# Fitting a helical minibinder to a DUF2188 protein

A phenylalanine, the only aromatic residue in the site, lies among the strands of our target, a bacterial DUF2188 domain-containing protein. Around it are methionines, other nonpolar side chains and a scattering of charges.

Target sequence: MVSDAVELFVLRNGDRWTVMSDGIVRGRFDYKIDAEEAAIRMAKGARAKGRPSGVMSPDGGSQMRQVWPN

Starting minibinder, 86 residues: SNEELLKSADEKIELMKKQIKEIKSPKDRKILEGVLALFQGVRKFAEETVKKGKTPENQKTVADAGELLGQLFFIFQKLFKKMMAQ

Here is the predicted structure of the unmutated complex.
């Protein structure tokens, strides 16, 4: 089991969007797509350094889904 | 209600504090403490907004904060379960 995997979360915060990983806010964005793109870049960066990673984002309801890898 | 939201958040904070004490890894504990700190900050912001008065704008802000609290609690539980399975 990979113990050092990182999951990036896109969170809706009012009218803004936040990216979080490892309990730390990584960025704030005006638009969901910008937050998702930034999270995907961070996840790809983590994989380049040998850490498995993925991105979770809300899908319009109360559920979160994996948006990368897709 | 606003009161139910704040009471529920307080109960979750106490649960998360107890769960953190079960984590042996200092790195994992720090991650969960980060998520808890964000949760507590959002709860404080929600409470301050409730005190400003019950306007439509304030109620939307409180509802948005409640949604964020739910997301943070979900994330906390997902991470905690994974850490305890190691």
């Amino acid at each position: 089991m990979v113990s050092d995997a990182v999951e990036l979360f896109v969170l809706r915060n009012g009218d803004r969007w936040t990216v979080m990983s490892d309990g730390i806010v990584r960025g704030r964005f005006d638009y969901k797509i910008d937050a998702e793109e930034a999270a995907i870049r961070m996840a790809k960066g983590a994989r380049a350094k040998g850490r498995p990673s993925g991105v979770m984002s809300p899908d319009g309801g109360s559920q979160m889904r994996q948006v990368w890898p897709n | 209600s606003n009161e139910e939201l704040l009471k529920s958040a307080d109960e979750k904070i106490e649960l998360m504090k107890k769960q953190i004490k079960e984590i042996k890894s200092p790195k994992d504990r720090k991650i969960l403490e980060g998520v808890l700190a964000l949760f507590q900050g959002v709860r404080k912001f929600a409470e301050e907004t409730v005190k400003k008065g019950k306007t439509p704008e304030n109620q939307k802000t409180v509802a948005d904060a409640g949604e964020l609290l739910g997301q943070l609690f979900f994330i906390f539980q997902k991470l905690f379960k994974k850490m305890m399975a190691q």

Every structure and binding outcome here comes from computational prediction, and none has been measured. Each mutant is made from the current lead, the best design so far, and compared with it. Mutations are always in the binder, which faces the target with helices 2 and 3.

## Mutant 1: F45L

Binder F45, on helix 2, has no lasting contact with the target. Does F45L strengthen or weaken the complex?

Prediction: It strengthens it, and this mutant becomes the current lead. The leucine makes no lasting contact either, so the interface does not explain the gain. Perhaps the binder's own helices fit together better.

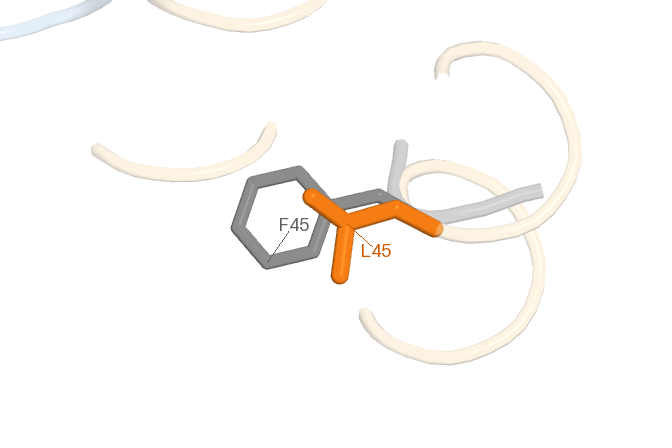
F45L, with the old side chain gray and the new one orange; target residues, blue in the close-ups, are too distant to appear here. In every panel, a dashed line is a polar contact in that particular model; some don't hold up in repeat predictions, and the text doesn't count them.

## Mutant 2: V50I

Binder V50, also on helix 2, makes no consistent target contact. In which direction does V50I shift affinity?

Prediction: Neither; affinity is likely about unchanged, and we keep valine. The extra methyl group finds no partner on the target. The binder's terminal Q86 picks up target S3, with no evident benefit.

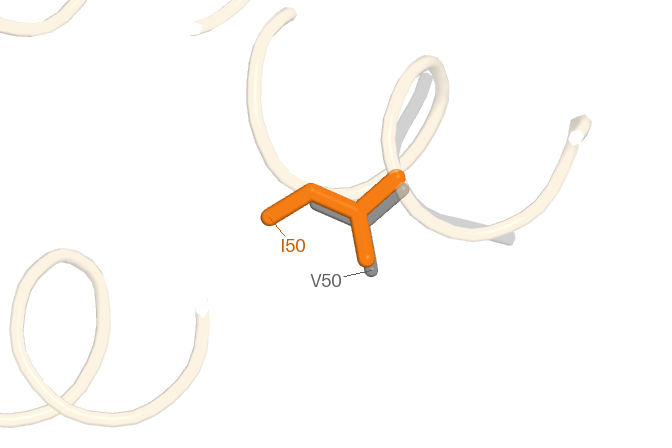
V50I, with no target residue near enough to draw.

## Mutant 3: F74S

On helix 3, binder F74 rests against target M64. Does F74S reduce the binder's hold?

Prediction: Yes, greatly, and F74 stays. The mutant has no reliable modelled position on the target. A small, polar serine probably cannot replace the broad nonpolar face that a ring offers methionine.

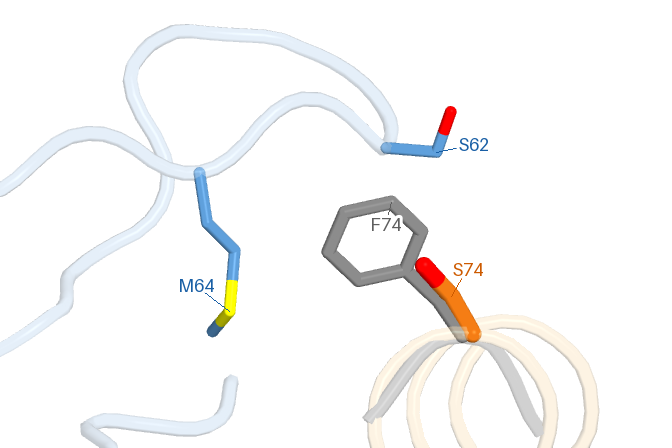
F74S overlaid on the current lead's pose, beside target S62 and M64.

## Mutant 4: D64T+L72A+K82I

Along helix 3, binder D64 touches target G14, L72 meets target M20, and K82 reaches target V2. Is D64T+L72A+K82I worth making?

Prediction: Probably not; binding is expected to fall sharply, and we carry none forward. No dependable complex emerges. Shortening L72 may uncover target M20, but two charges also disappear, so we cannot blame any one mutation.

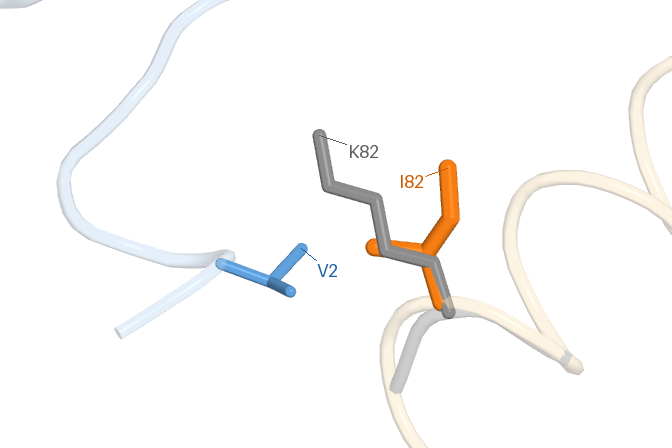
K82I overlaid on the current lead's pose, near target V2.

## Mutant 5: Q71E

Binder Q71, on helix 3, lies against target L11 and R12 and hydrogen-bonds to the R12 backbone. Does Q71E make the complex stronger or weaker?

Prediction: Much weaker, so Q71 remains. The binder's placement becomes uncertain. Glutamate has nearly the shape of glutamine, but it is charged and cannot donate a hydrogen bond. That plausibly suits neither the target backbone nor the neighboring leucine, even with an arginine nearby.

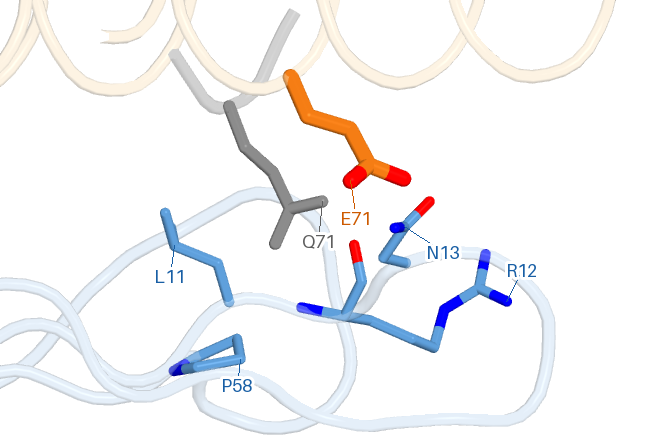
Q71E among target L11, R12, N13 and P58.

## Mutant 6: I75A

Binder I75, on helix 3, contacts a nonpolar cluster of target F9, L11, M20 and M64. Which way does I75A move affinity?

Prediction: Upward, likely by a large margin, making this the current lead. A75 touches only target F9, but contacts appear elsewhere: binder V35 with target M20, binder F74 with target Q63, and binder L79 with target E7. The branched isoleucine may prop the surfaces apart, whereas alanine lets its neighbors settle in.

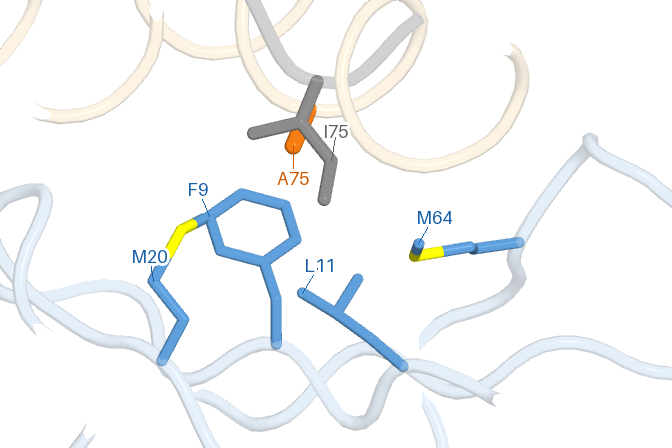
I75A facing target F9, L11, M20 and M64.

## Mutant 7: F74L

Binder F74 now meets both Q63 and M64 of the target. Does F74L loosen the hold?

Prediction: Yes, severely, and we retain phenylalanine. No trustworthy bound arrangement is found. Since leucine is nonpolar too, hydrophobicity alone seems insufficient; the ring's size or flatness probably matters.

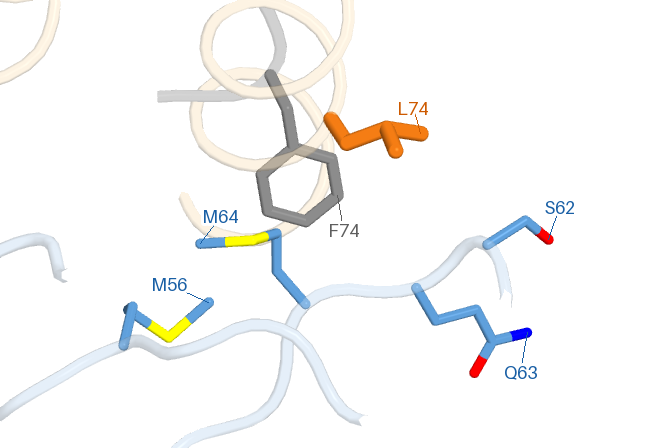
F74L beside target M56, S62, Q63 and M64.

## Mutant 8: G70S+Q71T+F74V

On helix 3, binder G70 grazes target S62. Binder Q71 contacts target L11, R12 and S62 and bonds to the R12 backbone, while F74 covers target Q63 and M64. Would G70S+Q71T+F74V pay off?

Prediction: Probably not; a steep loss of binding is expected, and the current lead stands. The mutant cannot be placed with confidence. Threonine and valine may be too short to reach the old partners, and both tend to disfavor helices, though their effects cannot be separated from each other or from G70S.

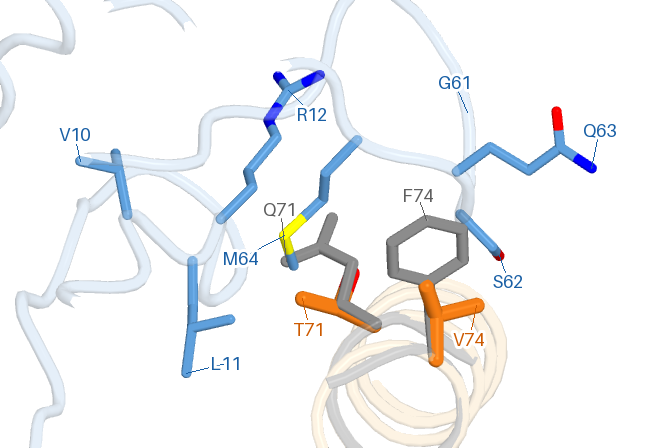
Q71T and F74V overlaid on the current lead's pose, near target L11, R12, S62, Q63 and M64.

## Mutant 9: L68Q

Binder L68, on helix 3, sits against target L11 and N13. Does L68Q strengthen or weaken the complex?

Prediction: It weakens it greatly, so L68 stays. Q68 touches target R12 and N13 but leaves L11. Binder Q71 trades its packing against target L11 and R12 for P58, and binder L72 loses target M20. Binder E67 gains a salt bridge to target R12, while D64 approaches the like-charged target D15. The new salt bridge apparently cannot repay the lost nonpolar cover.

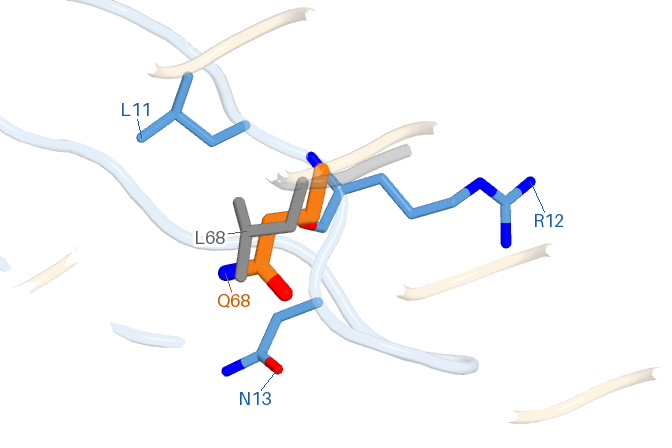
L68Q beside target L11, R12 and N13.

## Mutant 10: K30R+V35I+L38M

On helix 2, binder K30 has no regular target partner, V35 touches target M20, and L38 touches target M20 and V25. Where does K30R+V35I+L38M send affinity?

Prediction: In neither direction, and the current lead is kept. I35 and M38 keep the same partners, and R30 finds none. Elsewhere, binder Q71 gains target P58 and a hydrogen bond to the G61 backbone, while some packing is lost, including binder L72 against target M20. This patch seems to accept similar nonpolar side chains.

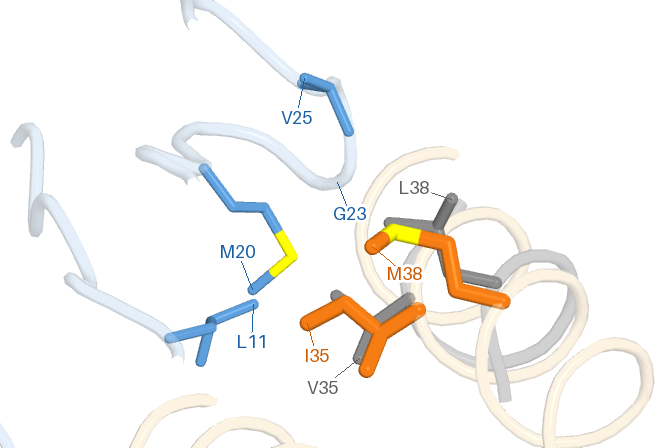
L38M and V35I near target L11, M20, G23 and V25.

## Mutant 11: V35T

Binder V35 leans on target M20. Does V35T lessen the binder's grip?

Prediction: No, the grip is essentially unaffected, and we stay with valine. T35 still meets target M20, although binder Q86 loses target V2. Threonine shares valine's branched shape, which may be enough here despite its hydroxyl.

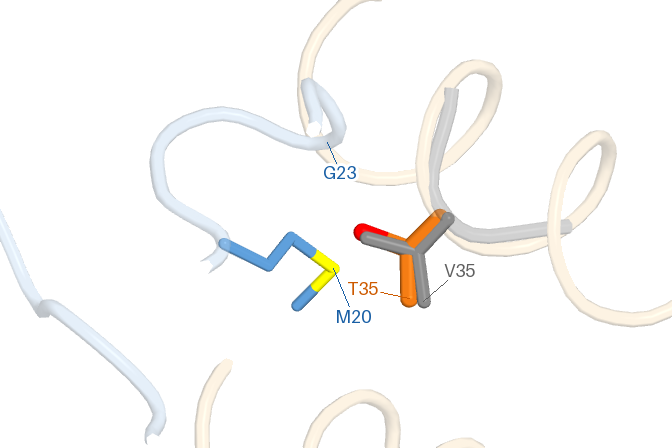
V35T beside target M20 and G23.

## Mutant 12: L79N

Binder L79, late in helix 3, lies against target E7 and F9. Is L79N worthwhile?

Prediction: Probably not; binding is expected to drop heavily, and L79 remains. The model gives no convincing placement. Asparagine is polar and less suited to a helix, so it likely makes a poor cover for the target's F9 ring.

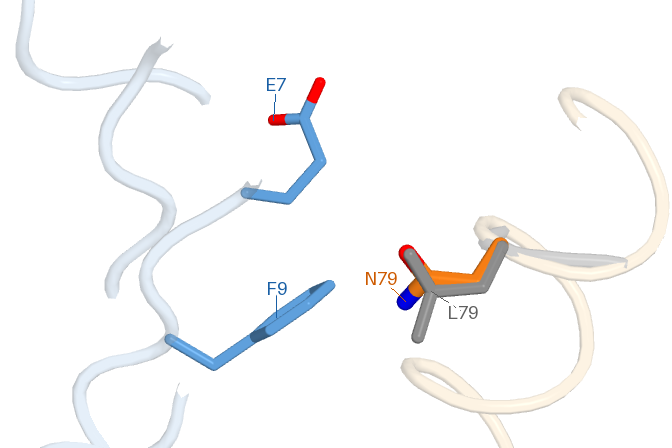
L79N overlaid on the current lead's pose, next to target E7 and F9.

## Mutant 13: I31V+L68A+F74W

Binder I31, on helix 2, touches target D22. Binder L68 contacts target L11 and N13, and F74 contacts target Q63 and M64. Does I31V+L68A+F74W leave the complex stronger or weaker?

Prediction: Weaker, and none is adopted. V31 keeps its partner, W74 adds target F9 and M56, and binder E67 forms a salt bridge with target R12. However, A68 only brushes target R12, and binder Q71 stops packing against target L11 and R12. Uncovering L11 may outweigh the larger ring's contacts, but we cannot judge tryptophan alone.

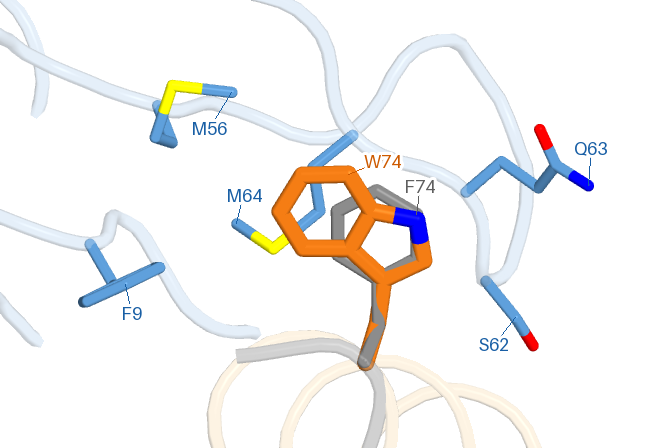
F74W among target F9, M56, S62, Q63 and M64.

## Mutant 14: L38F+E67N+K78R

Binder L38 contacts target M20 and V25. On helix 3, E67 skims target R12, G61 and S62, and K78 rests on target M56. Is L38F+E67N+K78R worth making?

Prediction: Probably, yes; a gain in binding is expected, and this becomes the current lead. F38 adds target T18, and N67 hydrogen-bonds to the target S62 backbone. R78 keeps target M56, adds F9 and forms a salt bridge with E7, while binder F74 also reaches target M56. Broader coverage of the strands may explain the gain, though no single mutation can claim it.

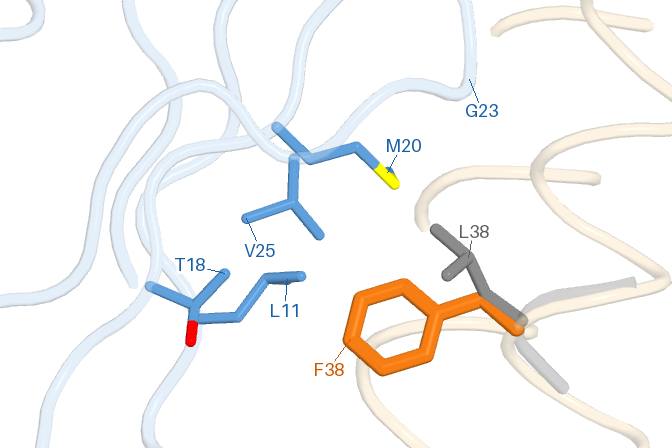
L38F near target L11, T18, M20, G23 and V25.

## Mutant 15: N67E

Binder N67 hydrogen-bonds to the backbone of target S62. In which direction does the reversion N67E shift affinity?

Prediction: Neither; affinity likely stays level, and N67 is kept. Glutamate loses the bond and only skims target R12, G61 and S62. This suggests that the previous gain comes mainly from L38F, K78R or both.

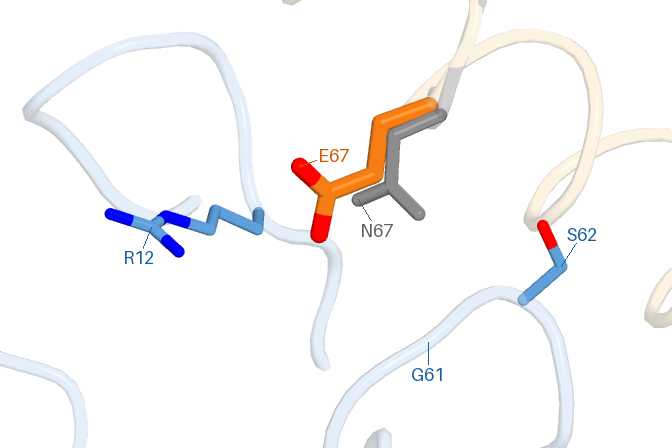
N67E beside target R12, G61 and S62.

## Mutant 16: R78F

Binder R78 forms a salt bridge with target E7 and lies across target F9 and M56. Does R78F reduce the hold?

Prediction: No, the hold is much the same, and arginine stays. F78 contacts the same residues without a salt bridge, and binder N67 loses its bond to target S62. A large side chain covering this patch may matter more than its charge.

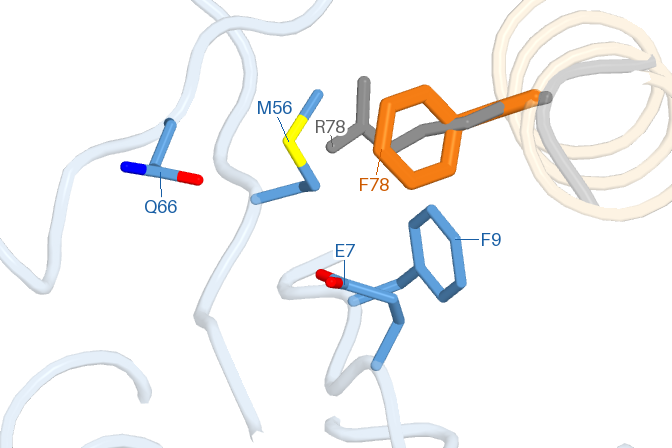
R78F among target E7, F9, M56 and Q66.

## Mutant 17: I31V+K60A+N67L

Binder I31 touches target D22, K60 on helix 3 forms a salt bridge with target D15, and N67 bonds to the target S62 backbone. Would I31V+K60A+N67L pay off?

Prediction: Not for binding; little change is expected, and the current lead stands. V31 keeps its partner, A60 loses the salt bridge, and L67 rests against target R12 and G61. Binder Q71 gives up packing against target R12 and gains a bond to the G61 backbone. The lost polar contacts appear either dispensable or compensated.

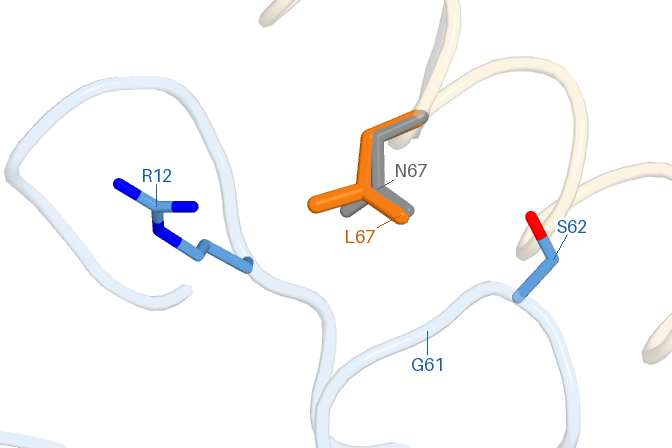
N67L beside target R12, G61 and S62.

## Mutant 18: G34A

Binder G34, on helix 2, just grazes target G23. Does G34A strengthen or weaken the complex?

Prediction: It does neither, and glycine stays. The new methyl group meets target G23, binder D64 forms a salt bridge with target R12, and binder Q71 bonds to the target G61 backbone. Meanwhile, packing of F38 against target T18 and of Q71 against target R12 is lost. These changes may cancel out.

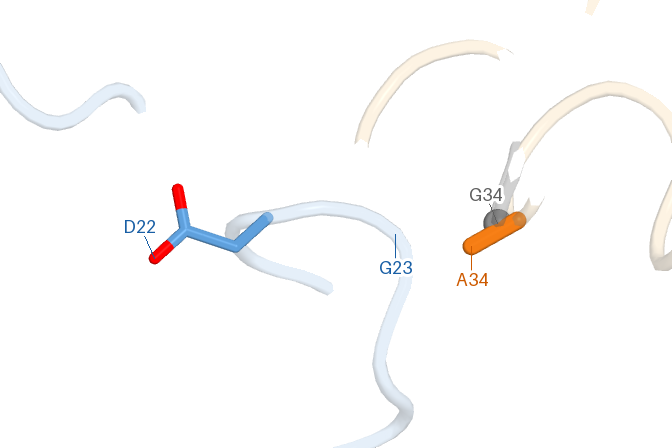
G34A next to target D22 and G23.

## What this target wants

The best design overall carries L38F+F45L+E67N+I75A+K78R. It has a confidently modelled interface and is predicted to bind far better than the start.

Final sequence: SNEELLKSADEKIELMKKQIKEIKSPKDRKILEGVLAFFQGVRKLAEETVKKGKTPENQKTVADAGNLLGQLFFAFQRLFKKMMAQ

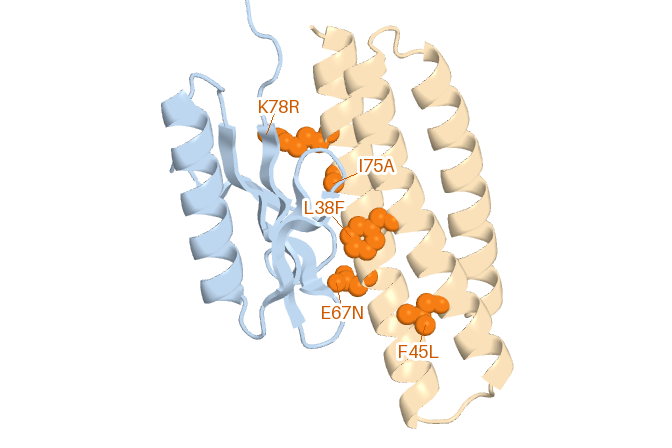
The whole final complex, with the target pale blue, the binder pale orange and side chains that differ from the start as orange spheres.

The predictions favor a binder whose helix 3 covers the target's nonpolar F9, L11, M20, M56 and M64. They favor leucine at binder position 68 against target L11, glutamine at 71 to bond with the target R12 backbone, phenylalanine at 74 against target M64, and leucine at 79 against target F9. Amid these larger residues, position 75 does far better with a small alanine than with isoleucine.

Around that core there is more freedom. Binder position 78 accepts arginine or phenylalanine, 35 accepts valine or threonine, and 38 appears to suit a sizable nonpolar side chain over target M20 and V25. The polar contacts at 60 and 67 seem replaceable. Away from the interface, leucine is preferred to phenylalanine at 45.

For predicted binding, avoid polar replacements for the leucines at 68 and 79, a negative charge at 71, loss of the ring at 74, and branched bulk at 75.